Biochemist: A proline in a loop of our target, a cupin from Betaproteobacteria, sits against an 86-residue minibinder.

The target is: MNSAGFDPRYRKGDELPWVPFAPYNDKVGIKLLQVDPIRGEMVLLMRVPAGVFLGAHNHRGRVVLYTIRGGWRYLEHDWVARTGDFVYETAGSRHSFQGEPDSDTEMFVIVDGSLEFLDAEGNIYAIEDWRSMLKRLEAHCHIKGIPVPDLVQFPRA

The starting binder is: MSDYFGNINSDDLPLFLYQLLVLSADSIEPEIREKLRKEAGDDKDEFELLLSFYMAKAAMKAMGYSDEDVEEYRERAREVIRENFR

Modelled complex:
């Protein structure tokens, strides 16, 4: 009887890299915390300097967002999320993200499924999921000469 | 805070371009990927460049860059890739 598959996974957040979210906006930082290939799920931190924009994209799965600090909005909605605010999105949302001009923003985010980035005509030009996010992390670590952290979560029976 | 599209002479541009080449290989929708593969013909290096430029152009236009900015980026990026990676 081995409970290893039930134990919590611990990671020191300060030891994980911030990776530019190229090419969508390299001023946006992504700190990948965990991926679950079974669910197709990513857990990450996102940071957005004041006024920074992330263009229109679809989410094929749910998105959970909690604002650690700062303020941001989706251009398609008339609310602004600020420190302590929670946003839950069901599958199929489409939005453009805008950091507020008065503060830097950091968020905790869970993303299920894929993101589909849209060009000016509304056509999908790029698709991101747990696999591409791992490749992004691996490429960053390779260039920086640092070890790739093990962020993959598989249930161990 | 840098914007590599707006600062094509950054010392970090080669690192950015390497990441973009890696990402564009697998992040582009299959129908577009196949169109670009046919446009490149047998030239594998050109195919990889076309993929990365397709993503960069779409991202740049979404951020409000002009066609002239996109062409300037394309010319500089091609030079940097050849000097550092090809």
């Amino acid at each position: 009887m081995n409970s290893a598959g039930f134990d919590p996974r611990y990671r020191k957040g300060d030891e994980l890299p911030w990776v530019p979210f190229a090419p969508y906006n390299d001023k946006v930082g992504i700190k990948l915390l965990q991926v679950d290939p079974i669910r197709g799920e990513m857990v990450l931190l996102m940071r957005v300097p004041a006024g920074v924009f992330l263009g229109a994209h679809n989410h094929r799965g749910r998105v959970v967002l909690y604002t650690i600090r700062g303020g941001w909005r989706y251009l398609e909605h008339d609310w602004v999320a600020r420190t302590g605010d929670f946003v839950y999105e069901t599958a199929g949302s489409r939005h453009s993200f805008q950091g507020e001009p008065d503060s830097d923003t950091e968020m905790f985010v869970i993303v299920d499924g894929s993101l589909e980035f849209l060009d000016a005509e509304g056509n999908i030009y790029a698709i991101e999921d747990w696999r591409s996010m791992l490749k992004r992390l691996e490429a960053h670590c390779h260039i920086k000469g640092i070890p790739v952290p093990d962020l993959v979560q598989f249930p161990r029976a | 805070m840098s914007d590599y599209f707006g600062n094509i002479n950054s010392d970090d541009l080669p690192l950015f371009l390497y990441q973009l080449l890696v990402l564009s290989a697998d992040s582009i929708e299959p129908e577009i990927r196949e169109k670009l593969r046919k446009e490149a013909g047998d030239d594998k290096d050109e195919f990889e460049l076309l993929l990365s430029f397709y993503m960069a152009k779409a991202a740049m236009k979404a951020m409000g860059y002009s066609d002239e900015d996109v062409e300037e980026y394309r010319e500089r990026a091609r030079e940097v890739i050849r000097e550092n990676f090809r």

How do they meet?

Structural biologist: The binder's first and third helices and N-terminal loop gather around that proline, target Pro23, and reach a target strand at Tyr125 and a helix ending near Ile143. All structures and effects here are computed, not measured. Each step mutates the template, the best binder so far.

Biochemist: If Asp3→Ile/Tyr54→Leu were the only difference, would binding remain the same?

Structural biologist: No, it is predicted to fall sharply. Binder Asp3 lies near the like-charged target Asp26, and binder Tyr54 rests on target Tyr125. Losing that aromatic packing may outweigh any relief of repulsion, but the variant has no reliable pose to inspect.

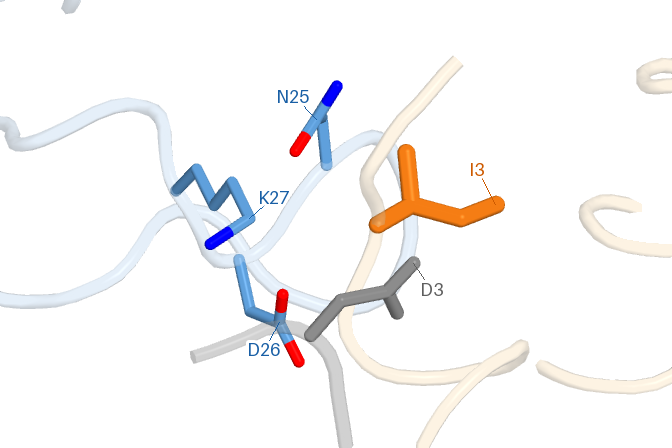
Asp3→Ile near target Asn25, Asp26 and Lys27, with the old side chain gray, the new one orange and the target's residues blue. The close-ups each come from a single predicted structure, whose polar contacts are dashed; some don't hold up in repeat predictions, and the text doesn't count them.

Biochemist: Which direction does binding move with Met55→Leu?

Structural biologist: Steeply downward, in the prediction. The methionine lies against target Pro23 and Tyr24, and with leucine no convincing complex forms. Both are hydrophobic, so the fit probably needs methionine's flexible, unbranched shape.

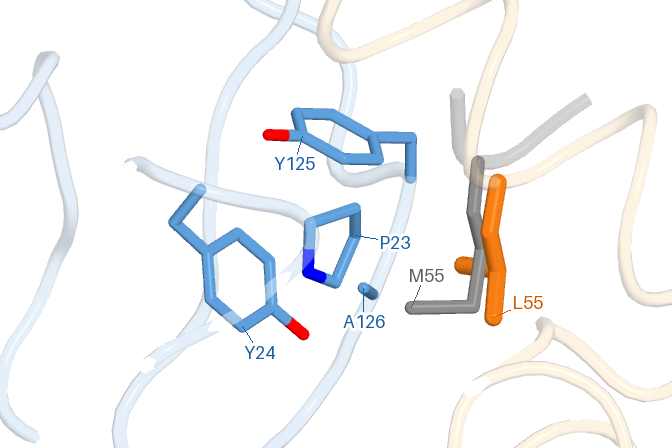
Met55→Leu beside target Pro23, Tyr24, Tyr125 and Ala126.

Biochemist: How does Tyr18→Ser/Ser27→Glu/Ile28→Leu/Tyr54→Trp stack up against the template?

Structural biologist: Far behind in predicted binding, with an uncertain pose. Serine cannot cover target Ala139, His142 and Ile143 as binder Tyr18 does, but the other mutations alter the contact with the target strand, so blame is hard to assign.

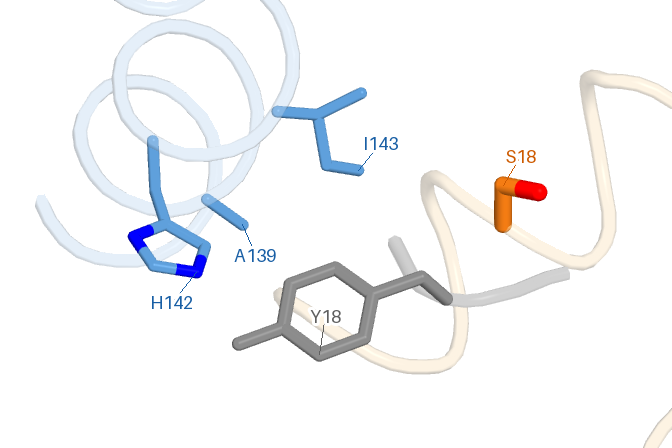
Tyr18→Ser, laid onto the earlier pose, with target Ala139, His142 and Ile143.

Biochemist: Would Phe5→Trp/Ala59→Glu leave binding the same?

Structural biologist: No, the model has it dropping heavily, without a dependable pose. Both original residues touch target Pro23, whose nonpolar ring may tolerate neither extra bulk nor a neighboring charge.

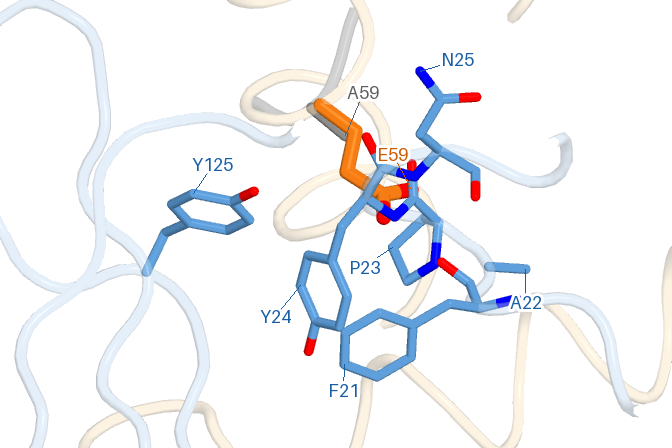
Ala59→Glu, laid onto the earlier pose, near target Pro23, Tyr24 and Tyr125.

Biochemist: Which way does Ala62→Val move it?

Structural biologist: Strongly upward, as predicted, and this becomes the template. Alanine only grazes target Phe53, whereas valine packs against target Asp119. Its extra methyl groups probably fill a gap, although binder Met63 loses its hold on target Asn25.

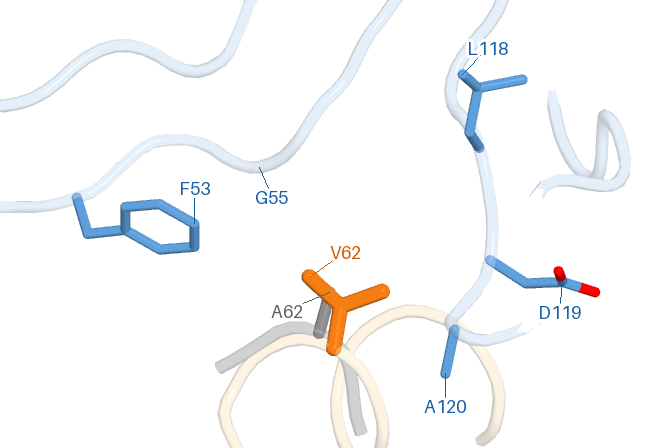
Ala62→Val with target Phe53, Leu118 and Asp119.

Biochemist: How does Leu23→Val/Met63→Asn compare?

Structural biologist: Ahead in predicted binding, so both are kept. Valine retains leucine's contact with target Arg136, while asparagine turns a glancing contact into a hydrogen bond to the backbone of target Tyr24. Binder Gln19 also gains packing on target Arg136, and binder Met55 on target Ala126. The fit looks snugger, though either mutation could be responsible.

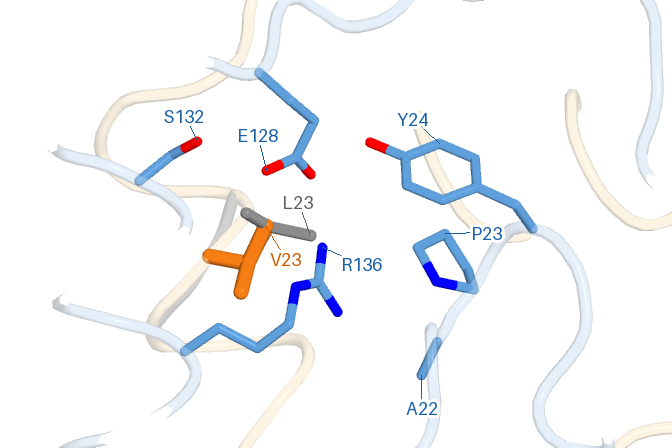
Leu23→Val near target Pro23, Ser132 and Arg136.

Biochemist: With Ile28→Val/Glu29→Leu/Met55→Arg/Tyr73→Phe, would binding hold steady?

Structural biologist: No, a large decrease is expected. Leucine gains packing on target Ile124, but arginine gives up target Tyr24 and brings positive charge near target Arg136, a plausible penalty. The binder's N-terminal loop also lets go of target Pro23 and Asp26.

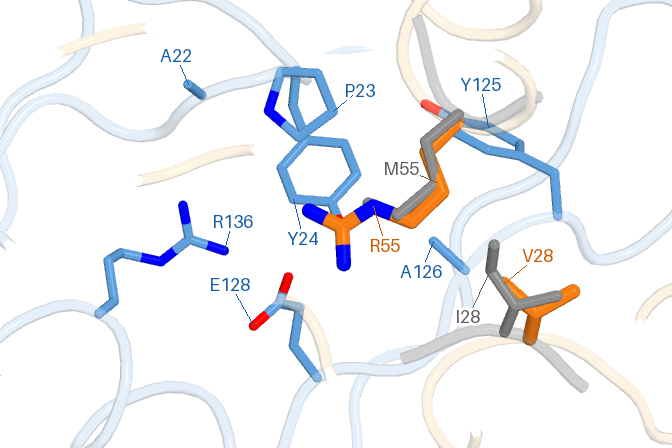
Met55→Arg/Ile28→Val with target Pro23, Tyr125 and Arg136.

Biochemist: Where does Asp26→Trp/Ser27→Asn take binding?

Structural biologist: Far downward, computationally. Binder Asp26 forms a salt bridge with target Lys135, whereas tryptophan merely brushes target Arg131. Asparagine keeps serine's bonds to target Ile127 and adds one to target Glu128, so the lost charge pair is the likelier cause.

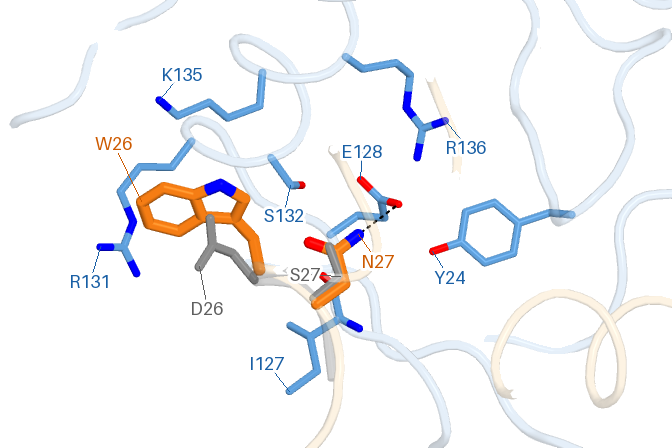
Asp26→Trp/Ser27→Asn with target Ile127, Glu128, Arg131 and Lys135.

Biochemist: How does Tyr54→Glu/Met55→Tyr/Ala59→Gly/Val62→Ile measure up?

Structural biologist: Far behind, by prediction, with no trustworthy pose. This rewrites the binder face that meets target Pro23, Tyr125 and Asp119, and glycine may also loosen the helix.

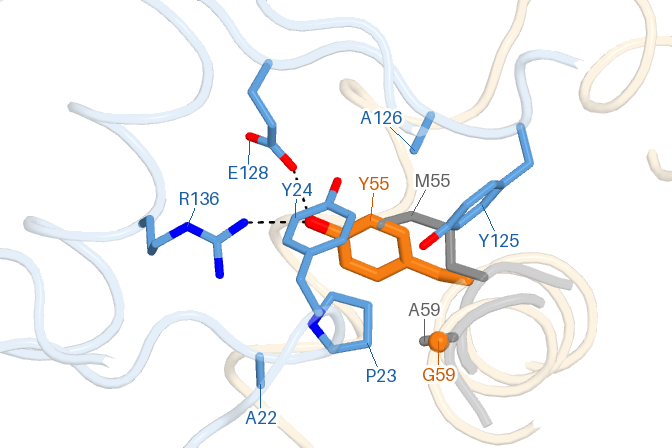
Met55→Tyr/Ala59→Gly near target Pro23, Tyr24 and Tyr125.

Biochemist: Would binding be unchanged by Leu15→Lys/Leu20→Tyr/Ser27→Thr/Met55→Ile?

Structural biologist: No, modelled binding falls a long way. Lysine still touches target Ile143 and tyrosine adds target Ala22, but threonine loses one of serine's hydrogen bonds to target Ile127. Isoleucine trades target Tyr24 and Ala126 for Tyr125, and the binder's N-terminal loop shifts. Any of these could contribute.

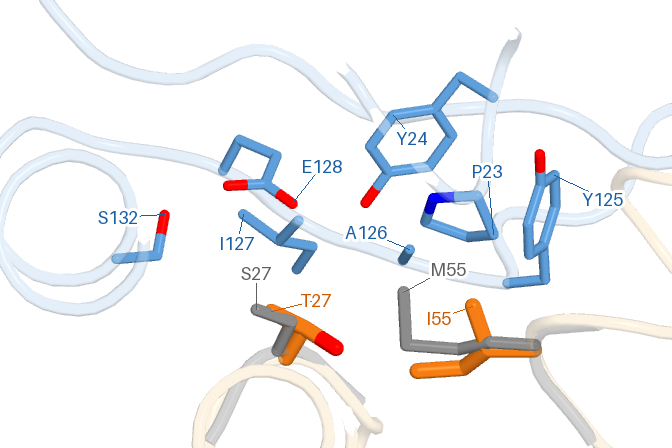
Ser27→Thr/Met55→Ile with target Tyr24, Ala126 and Ile127.

Biochemist: Which direction with Asp45→Ser?

Structural biologist: Sharply downward in the model. Neither side chain has a steady target contact. The binder's N-terminal loop loses its packing on target Pro23 and Asp26 while other contacts appear, but the size of the drop is unexplained.

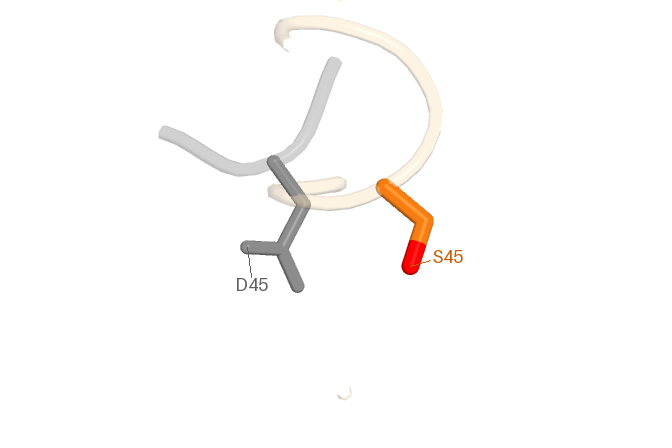
Asp45→Ser, with no target residue close enough to draw.

Biochemist: How does Asn9→Tyr fare against the template?

Structural biologist: Behind it in predicted binding. Unlike asparagine, tyrosine reaches target Asp26, but binder Tyr4 loses that same partner and binder Phe5 leaves target Pro23. The new contact seems to displace more useful ones.

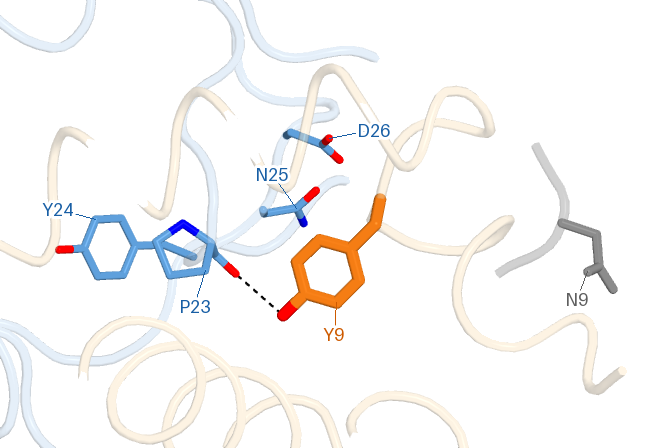
Asn9→Tyr near target Asn25 and Asp26, with the old binder laid onto the new pose.

Biochemist: If Ala25→Pro/Tyr65→Arg were the only difference, would binding stay put?

Structural biologist: No, it is expected to decrease greatly. Neither position steadily touches the target, yet binder Tyr18 slips off target His142. Proline lacks a backbone hydrogen-bond donor and may distort the first helix.

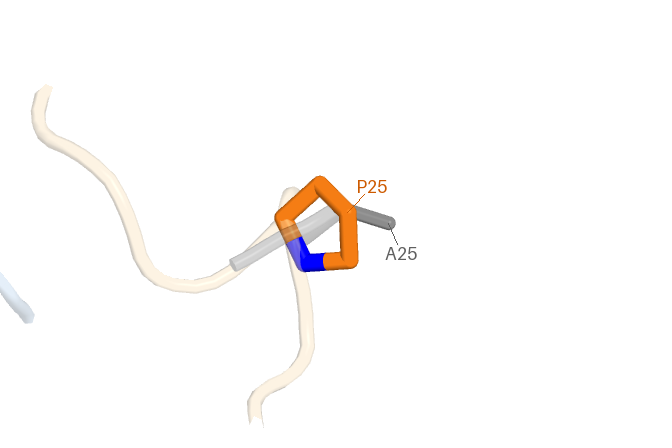
Ala25→Pro, with no target residue near enough to show.

Biochemist: Which way does binding go with Leu13→Phe/Leu15→Ala/Leu20→Ile/Leu49→Phe?

Structural biologist: Upward, says the prediction, and all four enter the template. Alanine keeps the contact with target Ile143, and isoleucine extends leucine's packing from target Pro23 to Ala22. The phenylalanines have no steady target contact and might brace the binder's fold. The gain belongs to the set.

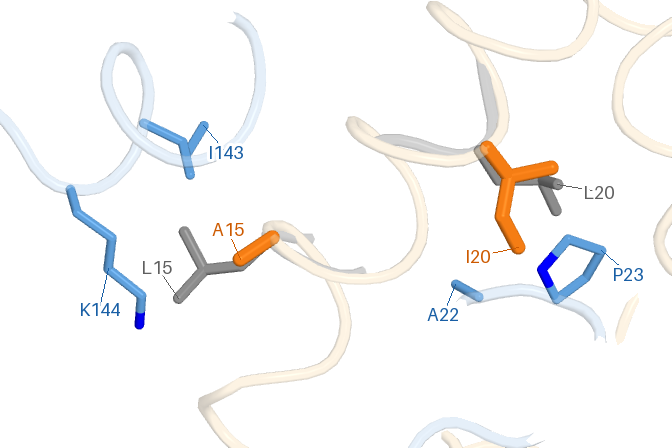
Leu20→Ile/Leu15→Ala with target Ala22, Pro23 and Ile143.

Biochemist: How does Met1→Val/Tyr54→Arg stack up?

Structural biologist: Roughly level in predicted binding, so the template stays. Position 1 makes no steady contact. Arginine exchanges tyrosine's packing on target Tyr125 for a salt bridge with target Asp119, apparently an even trade.

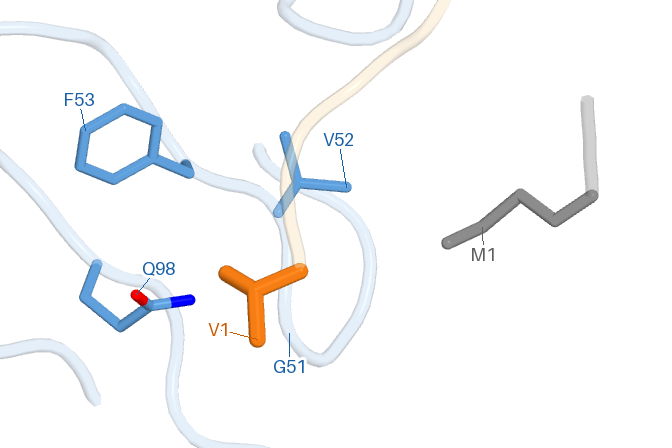
Met1→Val near target Val52 and Phe53, with the old binder laid onto the new pose.

Biochemist: Would Val23→Ile leave binding as it is?

Structural biologist: Yes, the prediction is about the same, and valine stays. Both pack on target Arg136, so the extra carbon seems to add little.

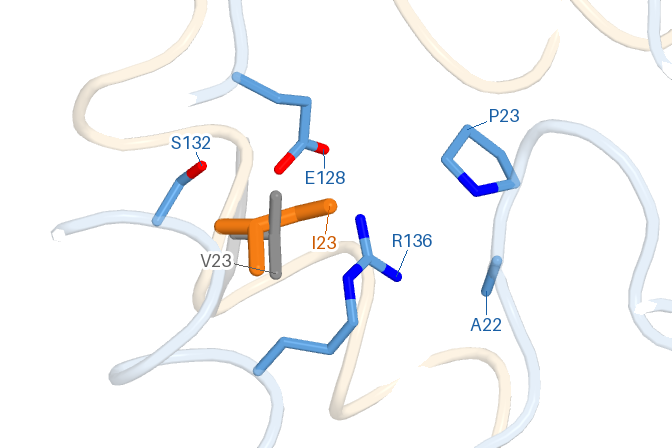
Val23→Ile beside target Ser132 and Arg136.

Biochemist: Which direction does Ile28→Met/Glu29→Asp move binding?

Structural biologist: Nowhere much; the prediction stays flat, and neither is kept. Position 28 still only skims target Tyr125. Aspartate swaps packing on target Ile124 for packing and a backbone hydrogen bond with target Tyr125, while binder Met55 loses target Ala126. These shifts may cancel.

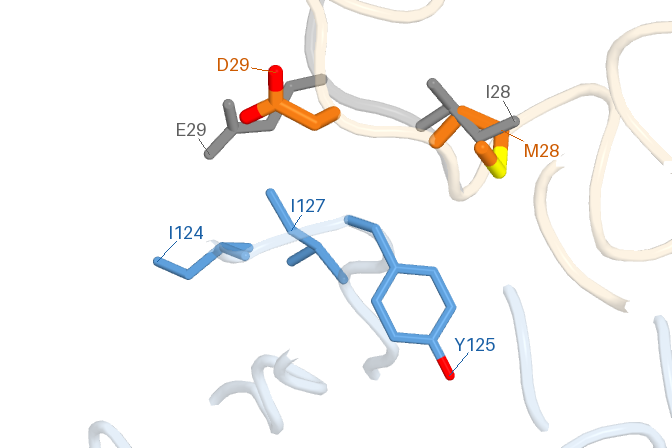
Ile28→Met/Glu29→Asp with target Ile124, Tyr125 and Ile127.

Biochemist: How does Met1→Val alone compare?

Structural biologist: About level in the model, so methionine remains. Valine just brushes target Lys27, which suggests it also contributed little alongside Tyr54→Arg.

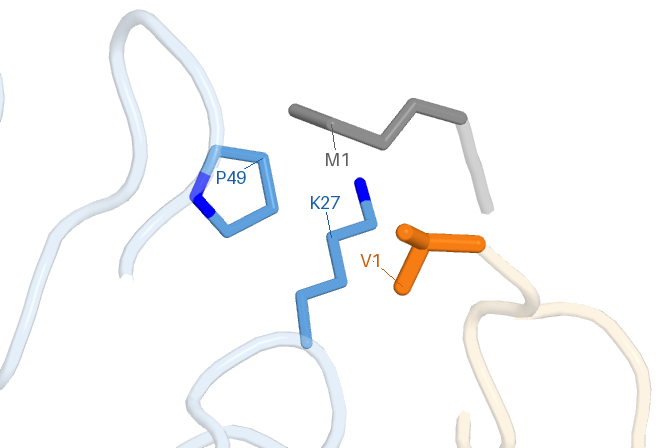
Met1→Val near target Lys27 and Pro49, with the old binder laid onto the new pose.

Biochemist: Which design is best overall?

Structural biologist: The one carrying Leu13→Phe/Leu15→Ala/Leu20→Ile/Leu23→Val/Leu49→Phe/Ala62→Val/Met63→Asn. Its interface is confidently modelled, and its predicted binding is far better than the start's.

Its sequence is: MSDYFGNINSDDFPAFLYQILVVSADSIEPEIREKLRKEAGDDKDEFEFLLSFYMAKAAMKVNGYSDEDVEEYRERAREVIRENFR

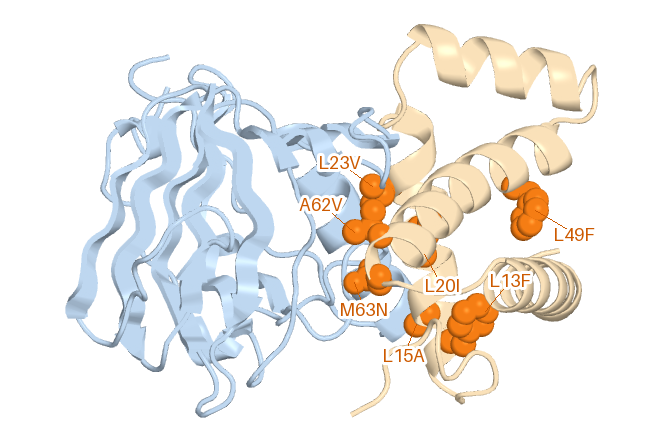
The final complex, with the target pale blue, the binder pale orange and side chains that differ from the start as orange spheres.

Biochemist: So what does this target want?

Structural biologist: The predictions favor close nonpolar packing around target Pro23, from binder Phe5, Ile20, Ala59 and a flexible Met55. Valine at binder position 62, against target Asp119, gives the clearest single gain, and binder position 54 accepts tyrosine or arginine. Along the target helix, the favored design keeps an aromatic Tyr18, a compact hydrophobe at 23 and an acidic Asp26 facing target Lys135. Binder Gln19, Ser27 and Asn63 supply hydrogen bonds to the target backbone.

The predictions argue against replacing binder Met55, even with leucine. Less certainly, they disfavor charge beside target Pro23, losing the salt bridge to target Lys135, proline in the binder's first helix, and dislodging its N-terminal loop. Even binder Asp45, away from the interface, is best left alone.